User: The target is the ribonuclease P protein component from unclassified Candidatus Riflebacteria.

Target sequence: MSVGNPQDSGRATLRAHSEFQRVFKEGTRFFRDGLGFCVRKASGISFRFGLSVPRRFGNAVLRNRLRRRIKEVIRHSSVLPESAELVICVNRPCAQFTFASLQAVCEWAFARVTRMRVIEPVAA

Starting minibinder: NLFEKIAKESETPEDMAEWFGFYTGMFFRLFGKDKKLYKEFEKNVKKYIKDEEIRKKAYEYVEDIINS

Predicted structure:
């Protein structure tokens, strides 16, 4: 019983404060069902995501569980957007989310991001 | 502008309050408080949200995000 542990979604995360600032400054913002989203679309970038779960919305155990559930939604999704950096912010108590509610709102957001225009870089 | 887009995209006043508060609070958390943005937030809350309890929720959401 060995457990493989590469986490592809963990590898694709935004971490630095400046990365979050860039997505928020340059990106398009929207929300649904207690989650806020900020997305930066551009040609030539990989899909990456960042999570913000403010301490007001749960203790460390609840916040880490919610992060893990969101990462699981992303890992299992067949409809991840391409060429996008996405910040997902929690704006309600962590205990109010179920896995099903997270999946539904995230998949809605992914579809929305996929339909957004990609700004093409200037050809070299 | 951002607040006008939020007003057009939100389905209910409650959603609008959450959205106004969330993005204003996130901006403040990431970039620091900004008096001009706060004035725009207040103006748009009054313009688009009629229910006083829902208006109060928008202000609470800003503070909740700043203080987390």
């Amino acid at each position: 019983m060995s457990v493989g542990n590469p986490q592809d979604s963990g590898r694709a995360t935004l971490r630095a404060h400046s990365e979050f600032q860039r997505v928020f400054k340059e990106g398009t913002r929207f929300f649904r069902d207690g989650l806020g989203f900020c997305v930066r679309k551009a040609s030539g970038i990989s899909f990456r995501f960042g999570l913000s779960v403010p301490r007001r919305f749960g203790n460390a155990v609840l916040r880490n569980r919610l992060r893990r559930r969101i990462k699981e939604v992303i890992r299992h999704s067949s409809v991840l957007p391409e060429s996008a950096e996405l910040v997902i912010c929690v704006n309600r108590p962590c205990a109010q989310f179920t896995f099903a509610s997270l999946q539904a709102v995230c998949e809605w957001a992914f579809a929305r991001v996929t339909r957004m225009r990609v700004i093409e870089p200037v050809a070299a | 502008n951002l607040f006008e887009k939020i007003a057009k995209e939100s389905e209910t006043p409650e959603d609008m309050a959450e959205w106004f508060g969330f993005y204003t609070g996130m901006f403040f958390r990431l970039f620091g408080k900004d008096k001009k943005l706060y004035k725009e937030f207040e103006k748009n809350v009054k313009k688009y949200i009629k229910d006083e309890e829902i208006r109060k929720k928008a202000y609470e959401y800003v503070e909740d995000i700043i203080n987390s």

Reply: All structures and shifts in binding here reflect a model's predictions for each variant, not measurements.

User: What does leucine in place of the binder's Phe31 do?

Reply: Phe31, in helix 2, rests against the target's Gln21. The change is predicted to impair binding. The mutant cannot be placed reliably on the target, which suggests that leucine is a poor substitute for this ring.

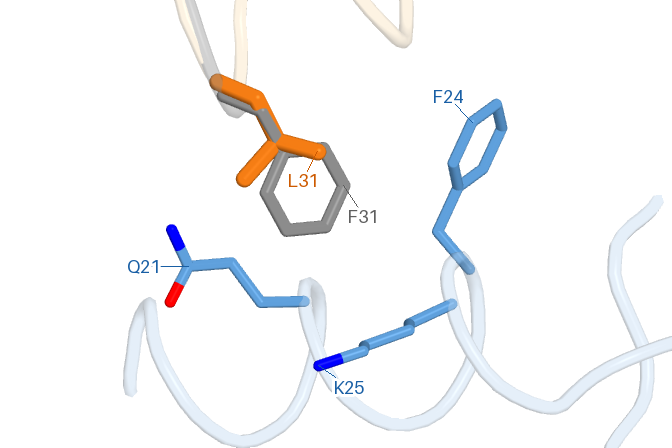
Leucine in place of Phe31 near target Gln21, Phe24 and Lys25, with the old side chain gray, the new one orange and target residues blue. Each close-up shows one of several predicted models, with close polar atoms joined by dashes; only those that persist from model to model count as bonds in the text.

User: And arginine in place of Phe22?

Reply: This helix 2 ring lies against target Cys89 and Asn91. Predicted affinity is about the same, so the starting design remains the running best. The binder shifts, and arginine hydrogen-bonds to target Ser52, Asn91 and the Val90 backbone. Losses elsewhere, including a salt bridge to target Arg92, may cancel these gains.

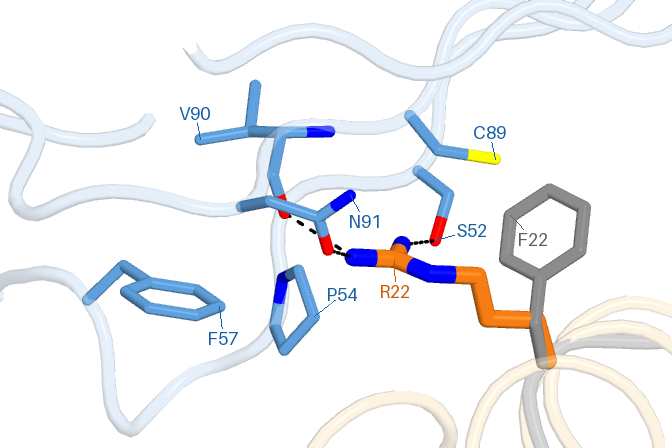
Arginine in place of Phe22, with target Ser52, Cys89, Val90 and Asn91.

User: What about tyrosine in place of Leu2?

Reply: Leu2, in helix 1, touches target Arg29. The predicted effect is roughly neutral, and leucine stays. Tyrosine only grazes Arg29, so that contact probably contributes little.

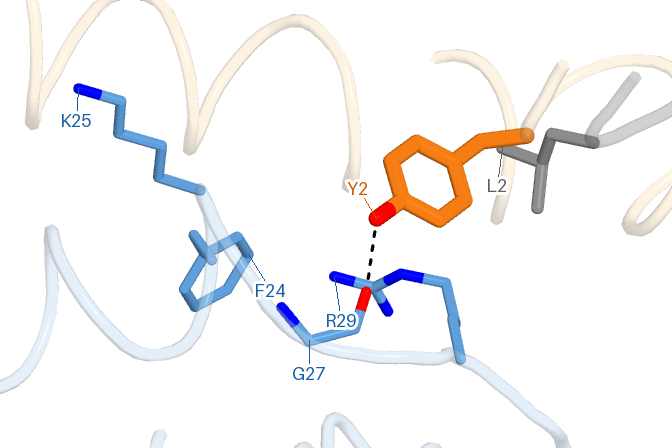
Tyrosine in place of Leu2, near target Phe24, Lys25 and Arg29.

User: Aspartate in place of Glu18?

Reply: From helix 2, Glu18 forms a salt bridge with target Arg92. The mutant scores about level with the running best and is set aside. The shorter acid keeps the bridge, which may explain the tie despite small rearrangements elsewhere.

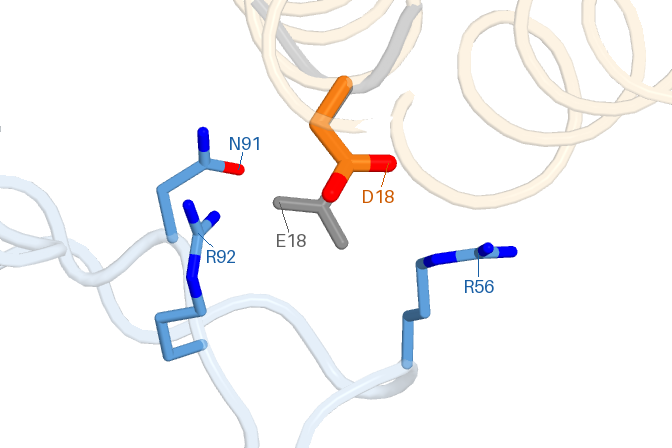
Aspartate in place of Glu18, with target Arg56, Asn91 and Arg92.

User: How does glutamine in place of Glu9 fare?

Reply: Glu9, in helix 1, just brushes target Arg29, Phe30 and Arg112. Predicted binding is essentially unchanged, so glutamate stays. Glutamine settles against the target's Phe31 while binder Trp19 loses touch with target Arg29, possibly an even trade.

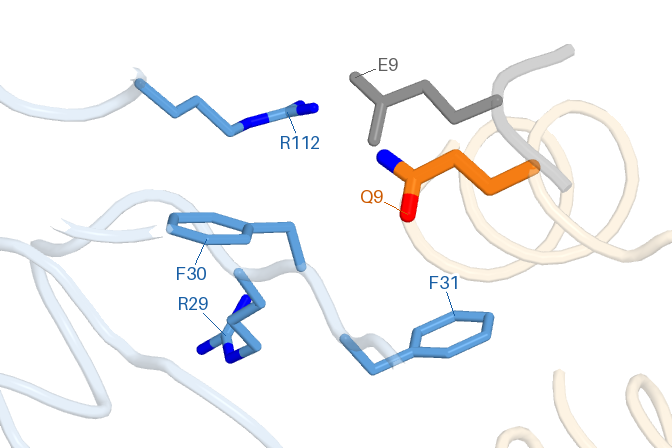
Glutamine in place of Glu9, near target Arg29, Phe30, Phe31 and Arg112.

User: What about methionine in place of Leu30 together with leucine in place of Phe31?

Reply: Leu30, in helix 2, sits among target His17, Phe20, Gln21 and Phe24, with a backbone hydrogen bond to Gln21, which binder Phe31 also touches. Predicted affinity is lower, and the pair is dropped. No dependable pose emerges. Leucine at 31 does that alone, so methionine need not be at fault.

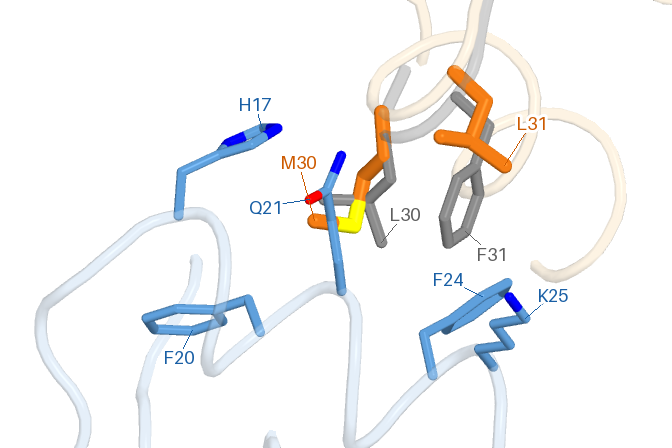
Methionine in place of Leu30 and leucine in place of Phe31, with target His17, Phe20, Gln21 and Phe24.

User: Leucine in place of Asp15?

Reply: Asp15, in helix 2, contacts the target's Phe31. The predicted effect is negligible, and the change is not kept. Leucine only skims target Arg92, suggesting that this position carries little of the interface.

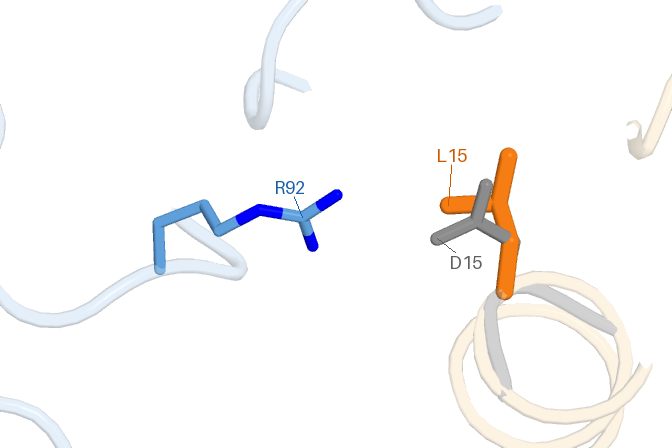
Leucine in place of Asp15, near target Arg92.

User: What happens with alanine in place of Met26 and arginine in place of Phe27?

Reply: Both helix 2 residues press on target Phe24. This mutant scores below the running best, and its placement is uncertain. Stripping hydrophobic cover from Phe24 is a plausible cause, though the two changes cannot be separated.

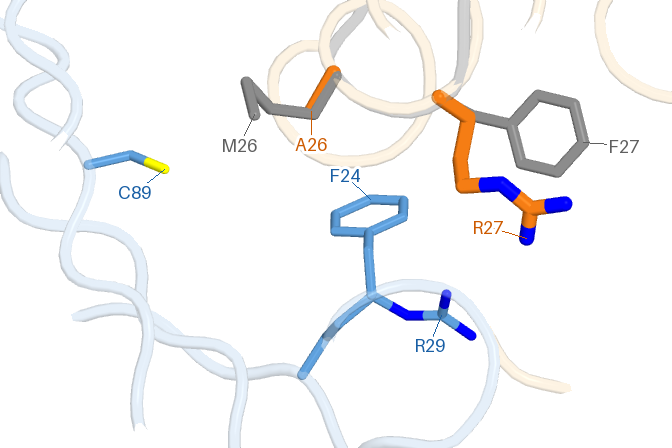
Alanine in place of Met26 and arginine in place of Phe27, with target Phe24, Arg29 and Cys89.

User: And just glutamine in place of Phe27?

Reply: That again replaces a ring touching target Phe24. It is predicted to diminish binding, so phenylalanine stays. There is no trustworthy pose to inspect, but both mutants fit the idea that Phe24 prefers a nonpolar partner here.

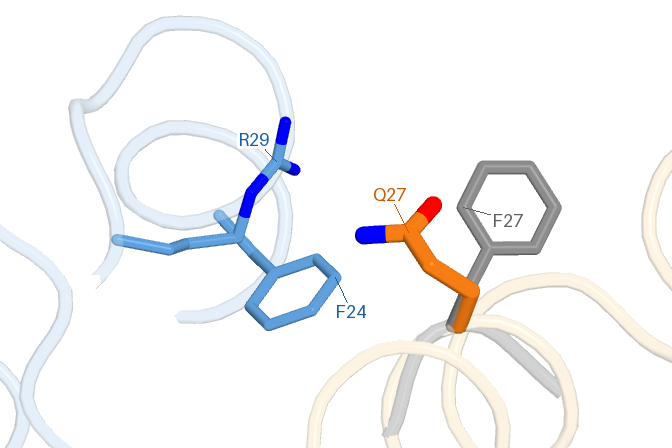
Glutamine in place of Phe27, near target Phe24 and Arg29.

User: How about phenylalanine in place of Leu30 with leucine in place of Asp64?

Reply: Leu30 meets the target helix spanning His17 to Phe24, while Asp64, in helix 4, forms a salt bridge with target Arg56. The predicted effect is negative, and neither change is kept. The binder finds no convincing position. Crowding by the ring, loss of the charge pair, or both could be responsible.

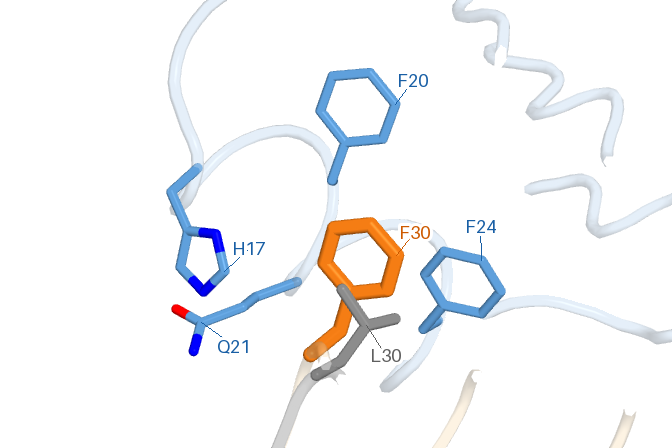
Phenylalanine in place of Leu30, with target His17, Phe20, Gln21 and Phe24.

User: Leucine in place of Tyr23?

Reply: Tyr23, in helix 2, leans on target Phe24 and Arg29. Leucine is predicted to impair binding and is discarded. Without a reliable pose, there are no contacts to explain why.

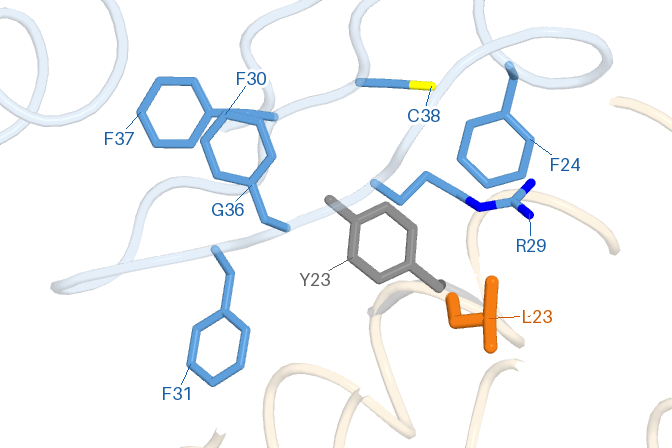
Leucine in place of Tyr23, with target residues including Phe24, Arg29 and Cys38.

User: And isoleucine in place of Tyr23?

Reply: The same contacts with target Phe24 and Arg29 are at stake. Predicted affinity hardly moves, leaving the starting design as the running best. Isoleucine still touches Phe24, and the binder shifts, gaining helix 1 contacts but losing the bridge to target Arg92. Tyrosine thus seems dispensable, though why isoleucine and leucine differ is unclear.

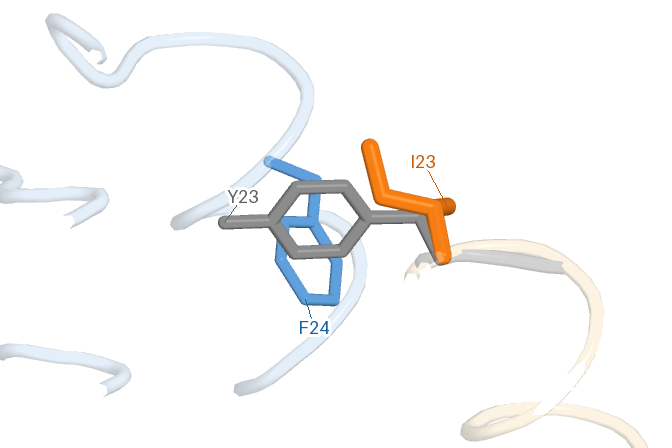
Isoleucine in place of Tyr23, beside target Phe24.

User: What about phenylalanine in place of Glu18 with threonine in place of Tyr23?

Reply: Glu18 pairs with target Arg92, and Tyr23 touches target Phe24 and Arg29. Predicted affinity is far higher, making this the running best. Phe18 lies against target Phe31, Cys89 and Asn91, while Thr23 scarcely reaches tyrosine's former partners. The binder shifts: its Lys5 hydrogen-bonds to the target's Gly27 backbone, and its Ile6 and Glu9 meet target Arg29 and Thr28, respectively. Binder Leu30 loses target Phe24 and its bond to Gln21. The new ring may cover a largely nonpolar patch while the smaller threonine lets helix 1 approach, but neither change is tested alone.

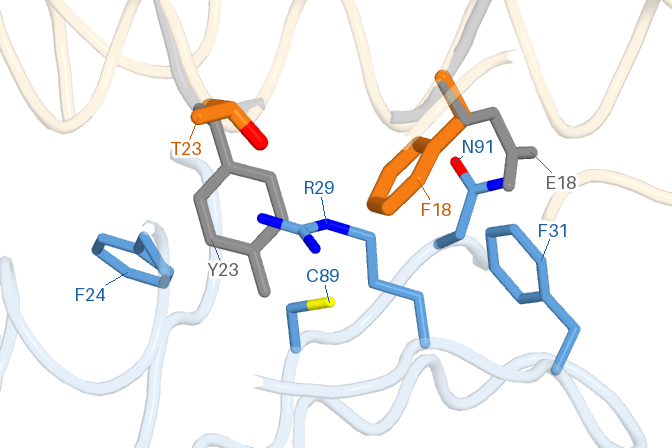
Phenylalanine in place of Glu18 and threonine in place of Tyr23, with target Phe24, Arg29, Phe31, Cys89 and Asn91.

User: On that design, what does glutamine in place of Leu2 do?

Reply: Leu2 now lightly brushes target Phe24, Lys25 and Arg29. The mutant scores below the running best, so leucine stays. Glutamine rests on Lys25, but binder Phe27 loses Phe24 and Lys25, and binder Glu9 loses target Thr28. Those indirect losses may outweigh the new contact.

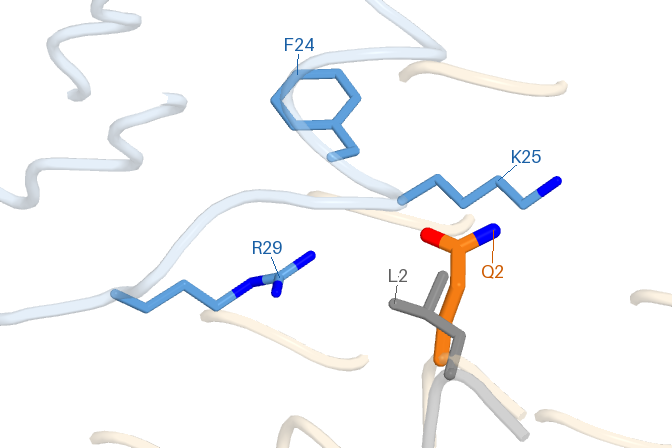
Glutamine in place of Leu2, near target Phe24, Lys25 and Arg29.

User: Methionine in place of Leu30, by itself?

Reply: In this pose, Leu30 touches target His17 and makes a backbone hydrogen bond to it. The change is predicted to improve binding and joins the running best. Methionine keeps both interactions and adds target Phe20 and Phe24, probably because its longer, flexible chain can reach those rings.

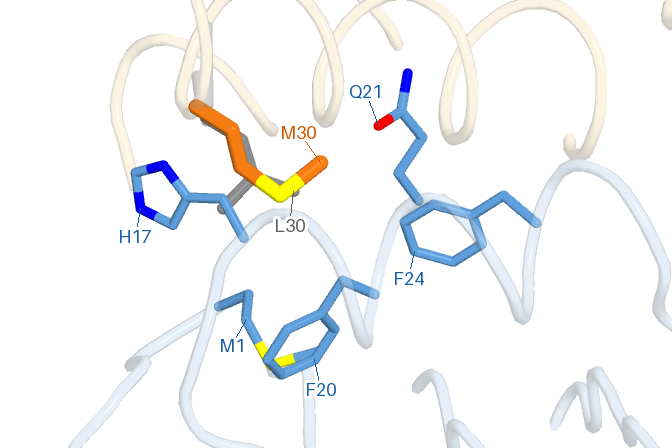
Methionine in place of Leu30, with target His17, Phe20, Gln21 and Phe24.

User: What does arginine in place of Phe22 do in this setting?

Reply: Phe22 now contacts target Phe24, Ser52 and Cys89. The predicted effect is positive, and arginine is carried forward. It hydrogen-bonds to the target's Ser52 side chain and the backbones of Ser52 and Val90, and rests against Pro54. Binder Thr23 gains a hydrogen bond to target Arg29, although some contacts go, including binder Met30's with target Phe24. Arginine makes similar bonds in the starting design without a predicted gain, so its value seems to depend on the surrounding residues and pose.

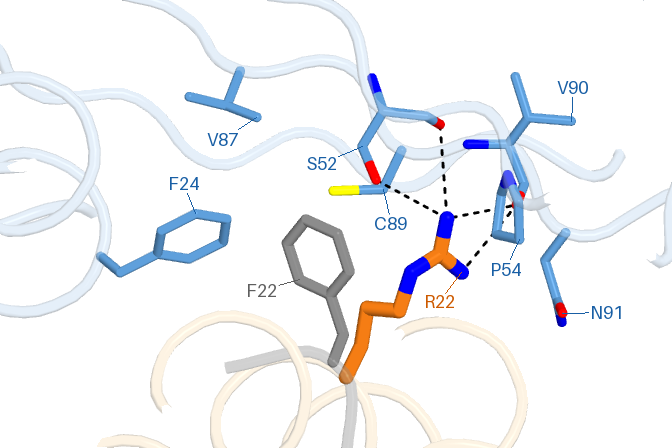
Arginine in place of Phe22, with target Ser52, Pro54, Cys89 and Val90.

User: Tyrosine in place of Asn44?

Reply: Asn44, in helix 3, has no consistent contact with the target. Predicted affinity is about the same, so asparagine stays. Tyrosine makes no lasting contact either, which probably explains the tie, although binder Thr23 loses its bond to target Arg29.

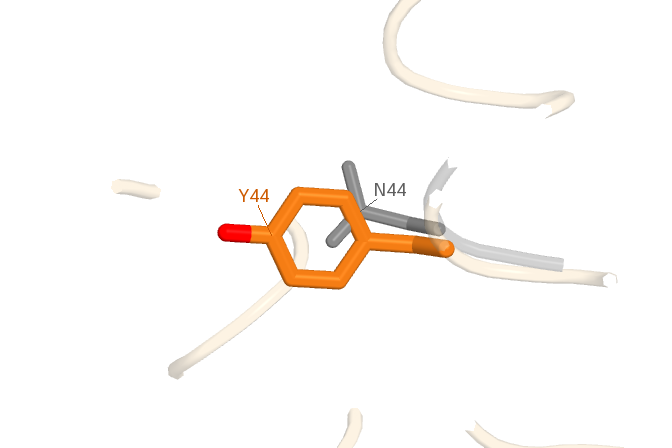
Tyrosine in place of Asn44, with no target residue near enough to show.

User: Which design is best overall?

Reply: The one with Phe18, Arg22, Thr23 and Met30, whose predicted affinity is far higher than the starting design's and whose interface is modelled with confidence.

Its sequence: NLFEKIAKESETPEDMAFWFGRTTGMFFRMFGKDKKLYKEFEKNVKKYIKDEEIRKKAYEYVEDIINS

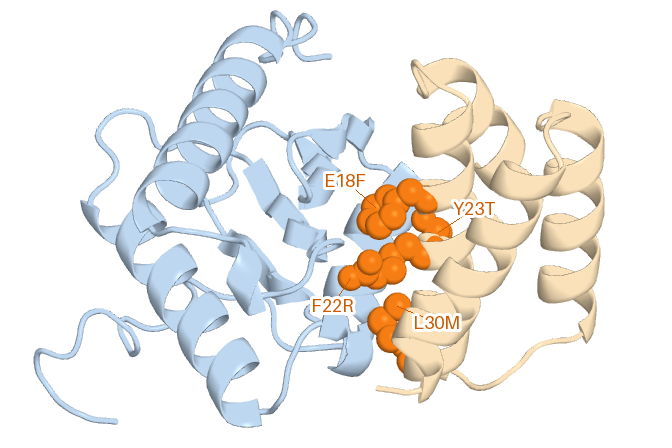
The whole final complex, with the target pale blue, the binder pale orange and side chains that differ from the start as orange spheres.

User: What does this target want from a binder?

Reply: The predictions favor an interface carried by binder helix 2. Facing the target's strands, they favor aromatic rings at 18 and 19 around target Cys89, with Phe18 and the small Thr23 supported only as a pair and Trp19 by its contacts alone. In that setting, position 22 suits arginine, which can donate hydrogen bonds to target Ser52 and Val90.

Against the target helix from His17 to Lys25, they favor hydrophobic side chains: flexible methionine at 30 and phenylalanine at 27 and 31, alongside Met26. At the edges, binder Lys5 and Glu9 bond to the target's backbone, and binder Asp64 pairs with target Arg56.

They disfavor polar residues at 27, leucine at 23 or 31, glutamine at 2, and phenylalanine at 30 combined with leucine at 64. Each preference comes from a particular setting, so a neutral change can merit another look once the pose has moved.